# Fitting a minibinder to the pilin FimA

Our starting design is a 63-residue minibinder that sets a helix and several strands against its target, the Yersinia P pilus assembly protein FimA. No experiment backs the structures or binding outcomes here; both are computed.

Target sequence: MRKFLLALTPAVLLLSAGAQAASNGEIEITASVVAGTCDVALSRNSLDLGNFSAKKLGASPIDKPLADTTGSFTLSLNKCDKPEAVGDKANVIVSGPVVAGTKNIFNGTDGDSGIMLSTSVDKDKYITNGEAVLIATAEATTPAGKTDLTSFDNQSVIFNVGVASHVKDPKVGVIRAPLLFSFSYN

Starting design: GSETIIYSDADEFAESFDEVIRELEKRGRFTITEVRFGEDNNEMTYVFTDEDGEEYEVTFRRA

Predicted structure:
Amino acid sequence: MRKFLLALTPAVLLLSAGAQAASNGEIEITASVVAGTCDVALSRNSLDLGNFSAKKLGASPIDKPLADTTGSFTLSLNKCDKPEAVGDKANVIVSGPVVAGTKNIFNGTDGDSGIMLSTSVDKDKYITNGEAVLIATAEATTPAGKTDLTSFDNQSVIFNVGVASHVKDPKVGVIRAPLLFSFSYN
Amino acid sequence: GSETIIYSDADEFAESFDEVIRELEKRGRFTITEVRFGEDNNEMTYVFTDEDGEEYEVTFRRA
């Protein structure tokens, strides 16, 4: 389908407030969802973390997010099909462009820096590109009478984001991290 | 079927992905069943699977 490429017009011009280009960069995160047997809802589909200090980032450990450039958003499930069996899982596969040589530093723009993701379940476990994040597991609702299964509706996870560098002297620039959250059953 | 899309920045990636999704939705319901990565993660391949189990692959490669 070569028409996909020809019909797409990448006309977005990025104008950043580059008055601090030597000392600061800019961070924008955009999130898209792909539904499945549940719909996926985000509390926001973009997150602007504003500017980050290139000097502070370069003085910090590589491959770890800065504490003072953070944000969060909530992913929730709704309109879910009934689970089929106890133990069935509702997951979200997280993916997007990453910094070359890394699996967990997201950036769709060329550079040595990007964002790292974790959930509130384990804030120090950083999500790898393509990883399935568990949202819910189907359980029986009652041991007596008819067995029914817990619904995946309204189950949610909080994602935490922060800026990180893969190198000690990162180049100042714009971090634009498009993230894709795809519902996955089992 | 398979297809390769080259993108140069984050906005081009996002717009290209959304167009793929819109074209697939015209054909019916689908899911992403696999994401594969090339060397150094410069390339991502998405496998879209429809309700009949037919697969369509789209590879996004950074310019």

From the binder's helix, Ala10 sits against target Gly108, Arg176 and Pro178, while Phe13 meets target Pro97, Pro178 and Leu180. From its strands, Tyr7 and Met44 also touch target Pro97, Tyr46 hydrogen-bonds to target Ser95, and Arg62 reaches the target's loop backbone.

Every swap is made in the binder, on the best design so far, which we call the template.

## Design 1

Problem: Will the target be bound less tightly after Ala14Val and Phe17Glu?

Solution: No, more tightly, the prediction says, and this becomes the template. On the helix, Ala14 only grazes target Pro178, whereas the larger valine rests against it. Glu17 keeps phenylalanine's contact with target Leu180 but loses target Val34. Binder Ile21 and Val35 now meet target Leu180 and Gly130, respectively. Better nonpolar packing may explain the gain, though neither swap can be credited alone.

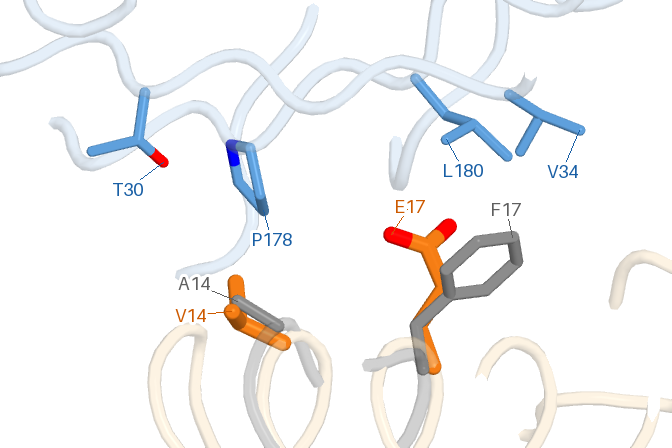
Ala14Val and Phe17Glu beside target Val34, Pro178 and Leu180, with old side chains gray, new ones orange and target residues blue. In every panel, a dashed line is a polar contact in that particular model; the text goes by what most predictions agree on, which may be fewer bonds.

## Design 2

Problem: Phe13Tyr: good idea or bad idea for binding?

Solution: Bad idea; predicted binding drops sharply, and the template stays. Phe13 lies against target Pro97 and Pro178, while the tyrosine version has no reliable placement. These nonpolar rings probably offer the added hydroxyl neither room nor a partner.

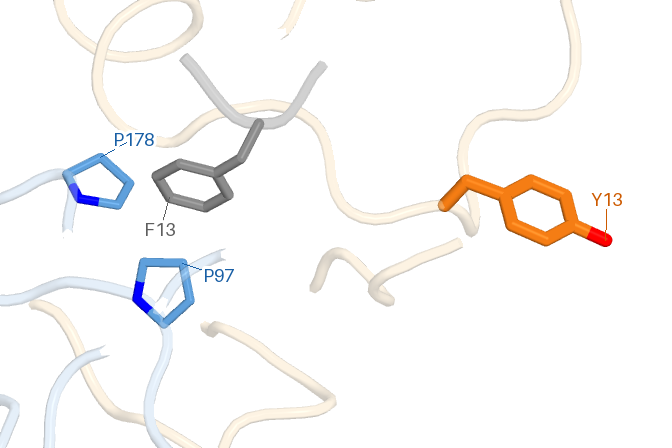
Phe13Tyr laid onto the template's pose, with target Pro97 and Pro178.

## Design 3

Problem: What are Asp11Asn and Val35Leu likely to do to binding?

Solution: Likely nothing much, by the prediction, so we keep the template. Neutral Asn11 gives up the helix's salt bridge to target Arg176. On strand 2, Val35 rests on target Gly130, whereas leucine only brushes target Ile93, Ser95 and Gly130. Binder Glu17 gains a hydrogen bond to target Ser32, and binder Ile21 leaves target Leu180. These changes may be minor, or may cancel.

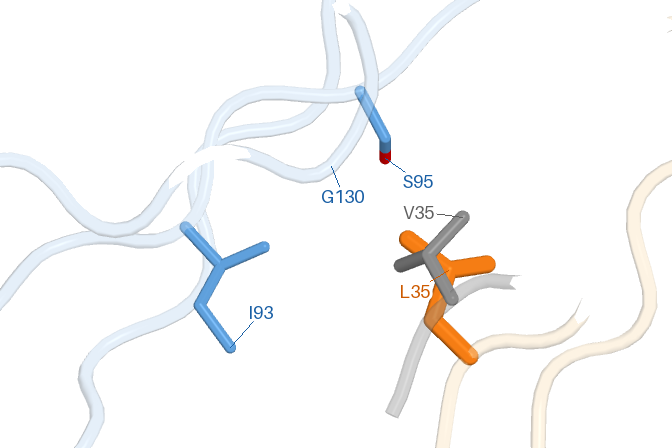
Val35Leu with target Ile93, Ser95 and Gly130.

## Design 4

Problem: Your verdict on Val14Ala with Arg29Asp: a help, a hindrance, or neither?

Solution: A large predicted hindrance, and neither swap is kept. In the template, Val14 touches target Pro178, and loop residue Arg29 lies on target Gly36 and pairs with target Asp81. The variant finds no convincing pose. Alanine presumably gives up packing while aspartate brings like charges together, but we cannot apportion the loss.

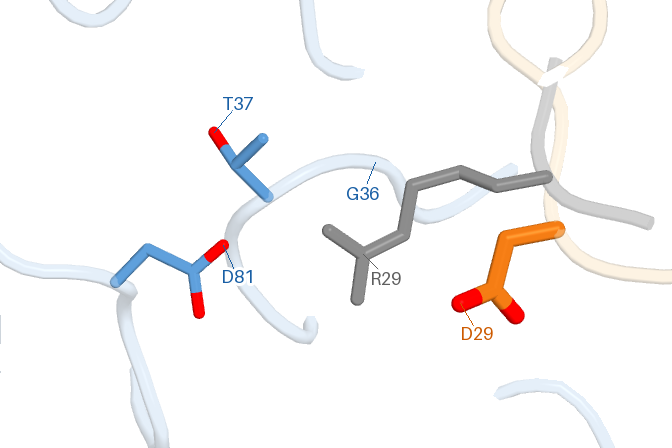
Arg29Asp with target Gly36, Thr37 and Asp81.

## Design 5

Problem: Would you estimate that Asp40Gln with Met44Ala strengthens, weakens or preserves binding?

Solution: Weakens, by the computed estimate, so the template stands. Loop residue Asp40 has no lasting target contact, whereas Met44, on strand 3, covers target Gly96 and Pro97. The variant's placement is uncertain. Losing methionine's long nonpolar side chain seems the likelier cause, although the swaps are not separated.

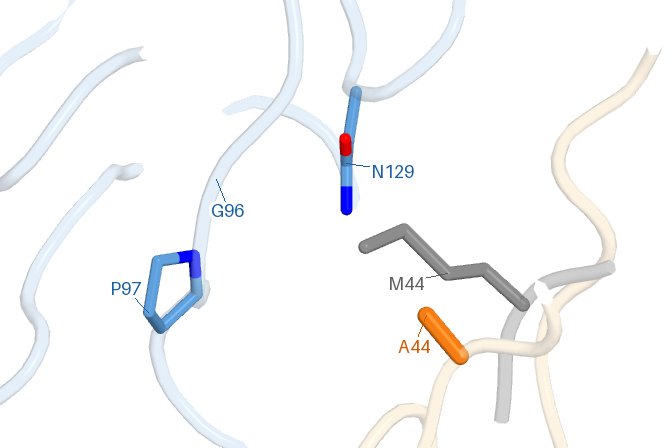
Met44Ala with target Gly96, Pro97 and Asn129.

## Design 6

Problem: Will the target be held less tightly after Phe37Asn?

Solution: No, it is predicted to be held far more tightly, and this is our new template. On strand 2, Phe37 leans against target Asn129; asparagine hydrogen-bonds to it instead. The pose shifts, and binder Asn41 gains packing against target Thr102. This polar patch apparently suits a small amide, which can donate and accept hydrogen bonds, better than a bulky ring.

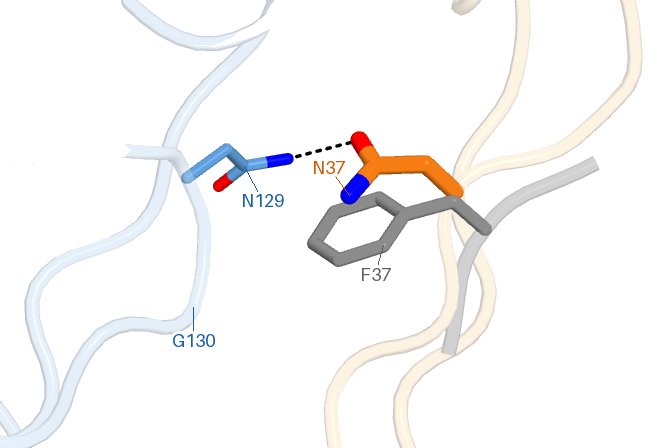
Phe37Asn with target Asn129 and Gly130.

## Design 7

Problem: Is Val14Phe a good idea or a bad one for binding?

Solution: A bad one; modelled affinity falls steeply, so valine stays. Val14 fits against target Pro178, but with phenylalanine no dependable pose emerges. Since alanine hardly reaches that proline, we can infer a space that accommodates a modest side chain and is too tight for an aromatic ring.

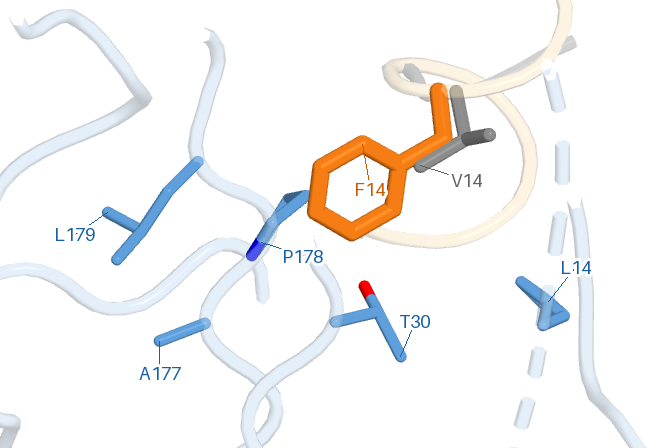
Val14Phe laid onto the template's pose, with target Thr30, Ala177, Pro178 and Leu179.

## Design 8

Problem: How would you judge Phe30Met with Arg62Val: help, hindrance, or neither?

Solution: A severe hindrance to predicted binding, leaving the template unchanged. Loop residue Phe30 touches target Val34, and Arg62, on strand 4, hydrogen-bonds to the backbone of target Val98, Asn107, Gly108 and Thr109. The variant cannot be placed with confidence. Valine's side chain cannot make those bonds, which is a plausible cause, though Phe30Met may contribute.

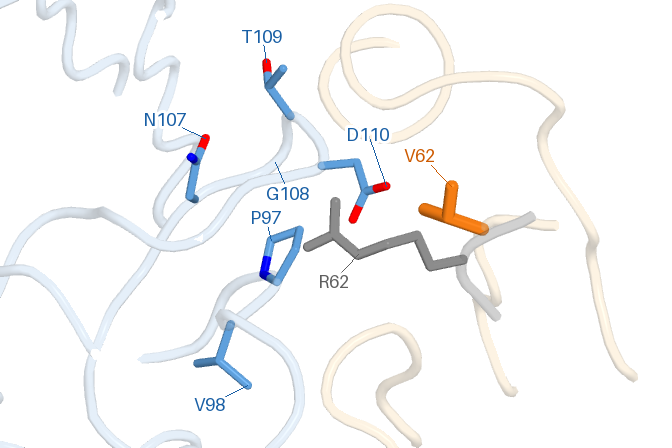
Arg62Val laid onto the template's pose, with target Val98, Asn107, Gly108 and Thr109.

## Design 9

Problem: What is Asp11Phe likely to do to binding?

Solution: It is expected to diminish it greatly, so aspartate remains. Asp11 forms a salt bridge with target Arg176, and the phenylalanine version has no trustworthy pose. Design 3 loses that bridge at little overall cost, so the trouble is more probably a large hydrophobic ring in a polar spot.

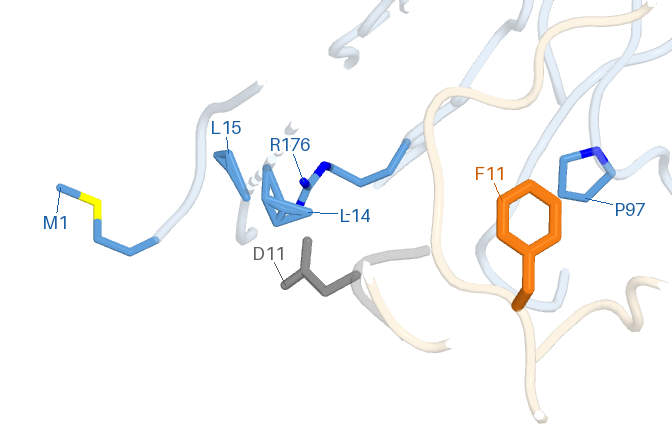
Asp11Phe laid onto the template's pose, with target Leu14, Leu15, Pro97 and Arg176.

## Design 10

Problem: Your best estimate: does Asp40His with Tyr46Gln strengthen, weaken or preserve binding?

Solution: It weakens it markedly in the prediction, and we retain the template. There, Asp40 now makes a backbone hydrogen bond with target Gly101, while Tyr46, on strand 3, bonds to target Ser95 and lies against both it and target Leu180. No clear pose survives the swaps. Glutamine probably lacks tyrosine's reach and flat packing surface, but histidine could also disturb the binder's loop.

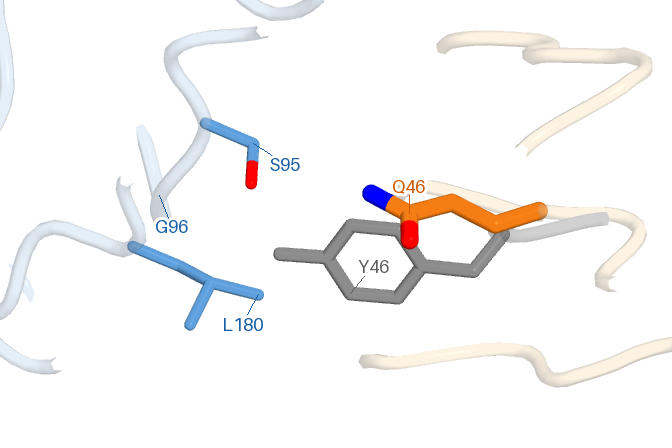
Tyr46Gln laid onto the template's pose, with target Ser95, Gly96 and Leu180.

## Design 11

Problem: Will the grip on the target loosen after Arg62Lys?

Solution: Yes, the modelled grip is looser, so arginine stays. In a shifted pose, lysine keeps the hydrogen bonds to the backbone of target Val98 and Asn107 but loses target Gly108 and Thr109. Positive charge alone seems insufficient: arginine's broad guanidinium group can span more backbone oxygens than lysine's amine.

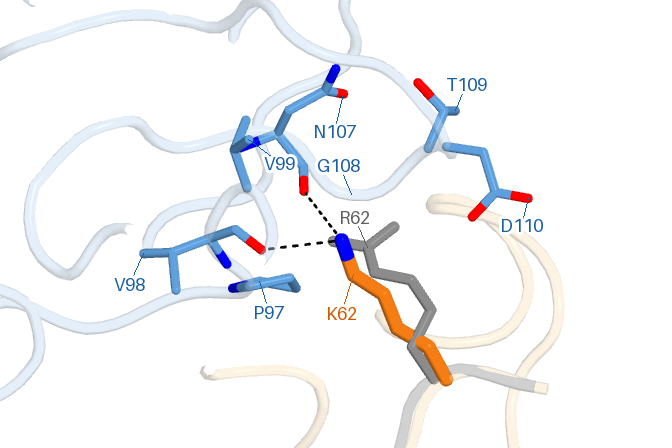
Arg62Lys with target Val98, Asn107, Gly108 and Thr109.

## Design 12

Problem: Ser16Leu with Met44Leu: good idea or bad?

Solution: Neither, really. Predicted binding holds about steady, and the template is unchanged. Helix position 16 makes no persistent target contact either way, and Leu44 covers target Gly96 and Pro97 as methionine does, suggesting that either nonpolar chain serves. The pose shifts: binder Asn41 gains target Val98, Val99 and Ala100, while binder Tyr7 leaves target Pro97 and backbone-to-backbone bonds with target Gly101 and Gly108 disappear.

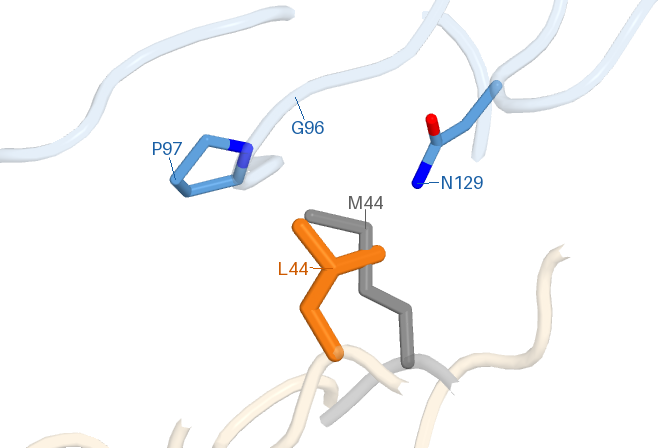
Met44Leu with target Gly96, Pro97 and Asn129.

## Design 13

Problem: What effect is Tyr7Trp likely to have on binding?

Solution: A large loss is predicted, so we keep tyrosine. Tyr7, on strand 1, rests on target Pro97; the tryptophan version has no settled pose. Aromatic rings often pack well on proline, but the larger indole may not fit where binder Phe13 and Met44 also converge.

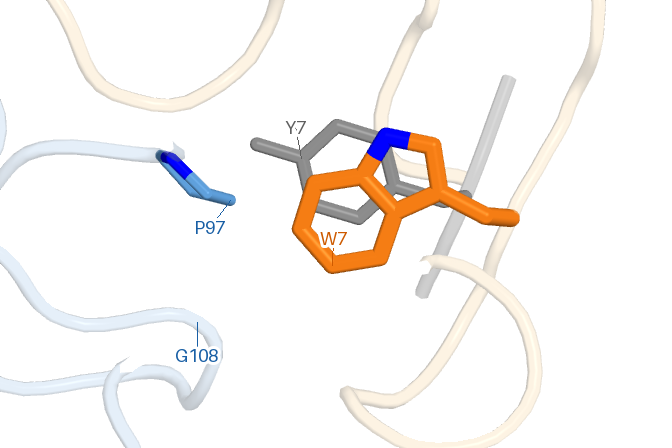
Tyr7Trp with target Pro97 and Gly108.

## Design 14

Problem: What is your verdict on Asp9Gln with Ala10Asp: help, hindrance, or neither?

Solution: A major hindrance, as computed, and both swaps are dropped. Loop residue Asp9 merely skims target Gly108. Ala10 makes a backbone hydrogen bond with that glycine and nestles between it and target Arg176 and Pro178. The variant lacks a credible pose. Aspartate is probably too large and too costly to bury here, even near arginine, though its effect is not isolated.

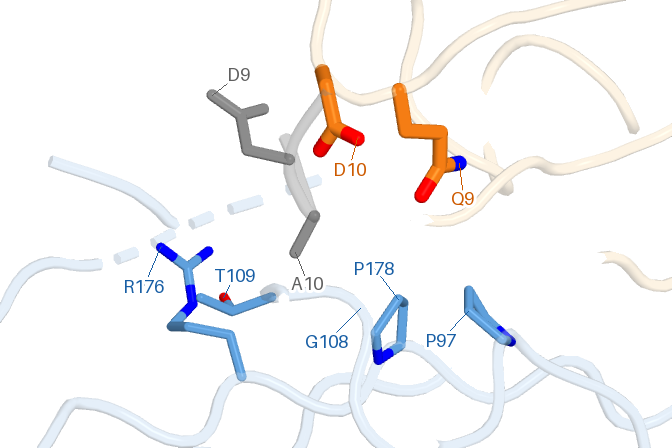
Asp9Gln and Ala10Asp laid onto the template's pose, with target Gly108, Arg176 and Pro178.

## Design 15

Problem: By your estimate, does Ile32Leu with Asn41Asp strengthen, weaken or preserve binding?

Solution: Strengthens, by the computed estimate, and both swaps enter the template. On strand 2, Leu32 touches target Ser182 just as isoleucine does. Loop position 41 trades target Thr102 for packing on target Ala100 and a hydrogen bond to the backbone of target Gly101. As the pose shifts, binder Asn37 gains target Lys103, binder Ala10 and Asp11 lose target Arg176, and binder Phe30 loses target Val34. These mixed changes do not clearly explain the gain.

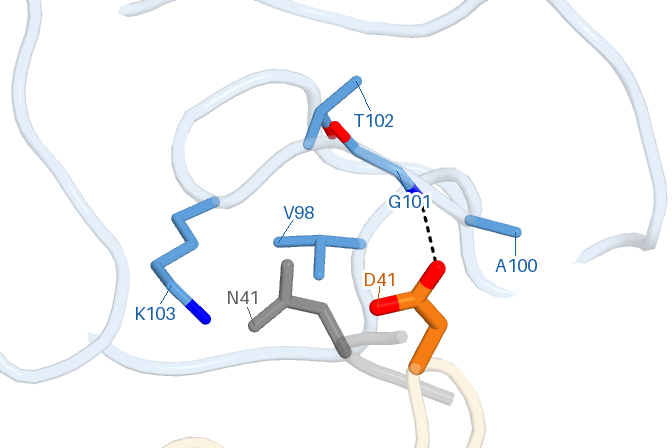
Asn41Asp with target Ala100, Gly101, Thr102 and Lys103.

## What this target wants

Design 15 is the best overall, with a confidently modelled interface and far better predicted binding than the start. It carries Ala14Val, Phe17Glu, Ile32Leu, Phe37Asn and Asn41Asp.

Final design: GSETIIYSDADEFVESEDEVIRELEKRGRFTLTEVRNGEDDNEMTYVFTDEDGEEYEVTFRRA

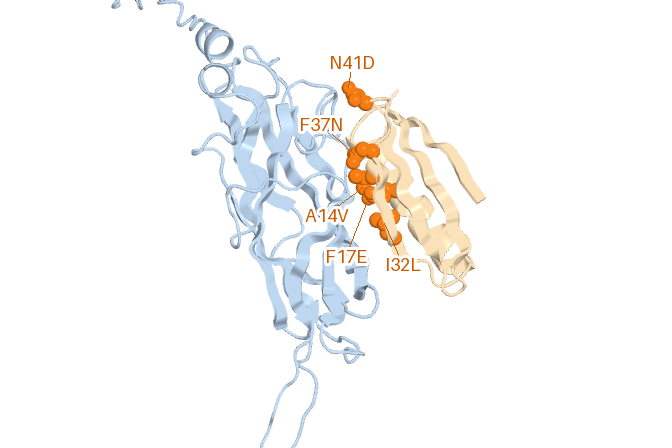
The final complex, with the target pale blue, the binder pale orange and side chains that differ from the start as orange spheres.

The predictions favor closely sized packing around target Pro97 and Pro178: on the binder, tyrosine at 7, a small alanine at 10, phenylalanine at 13, valine at 14, and methionine or leucine at 44. Around this core they favor hydrogen bonds, from binder Asn37 to target Asn129, binder Tyr46 to target Ser95, and binder Arg62 to the target's loop backbone. Binder Glu17, Leu32 and Asp41 complete the surface, though each is supported only as part of a pair of swaps.

They argue against extra bulk at binder positions 7, 11, 13 and 14, a return to phenylalanine at 37, and lysine at 62. Less certainly, they disfavor aspartate at 10 or 29, alanine at 44 and glutamine at 46.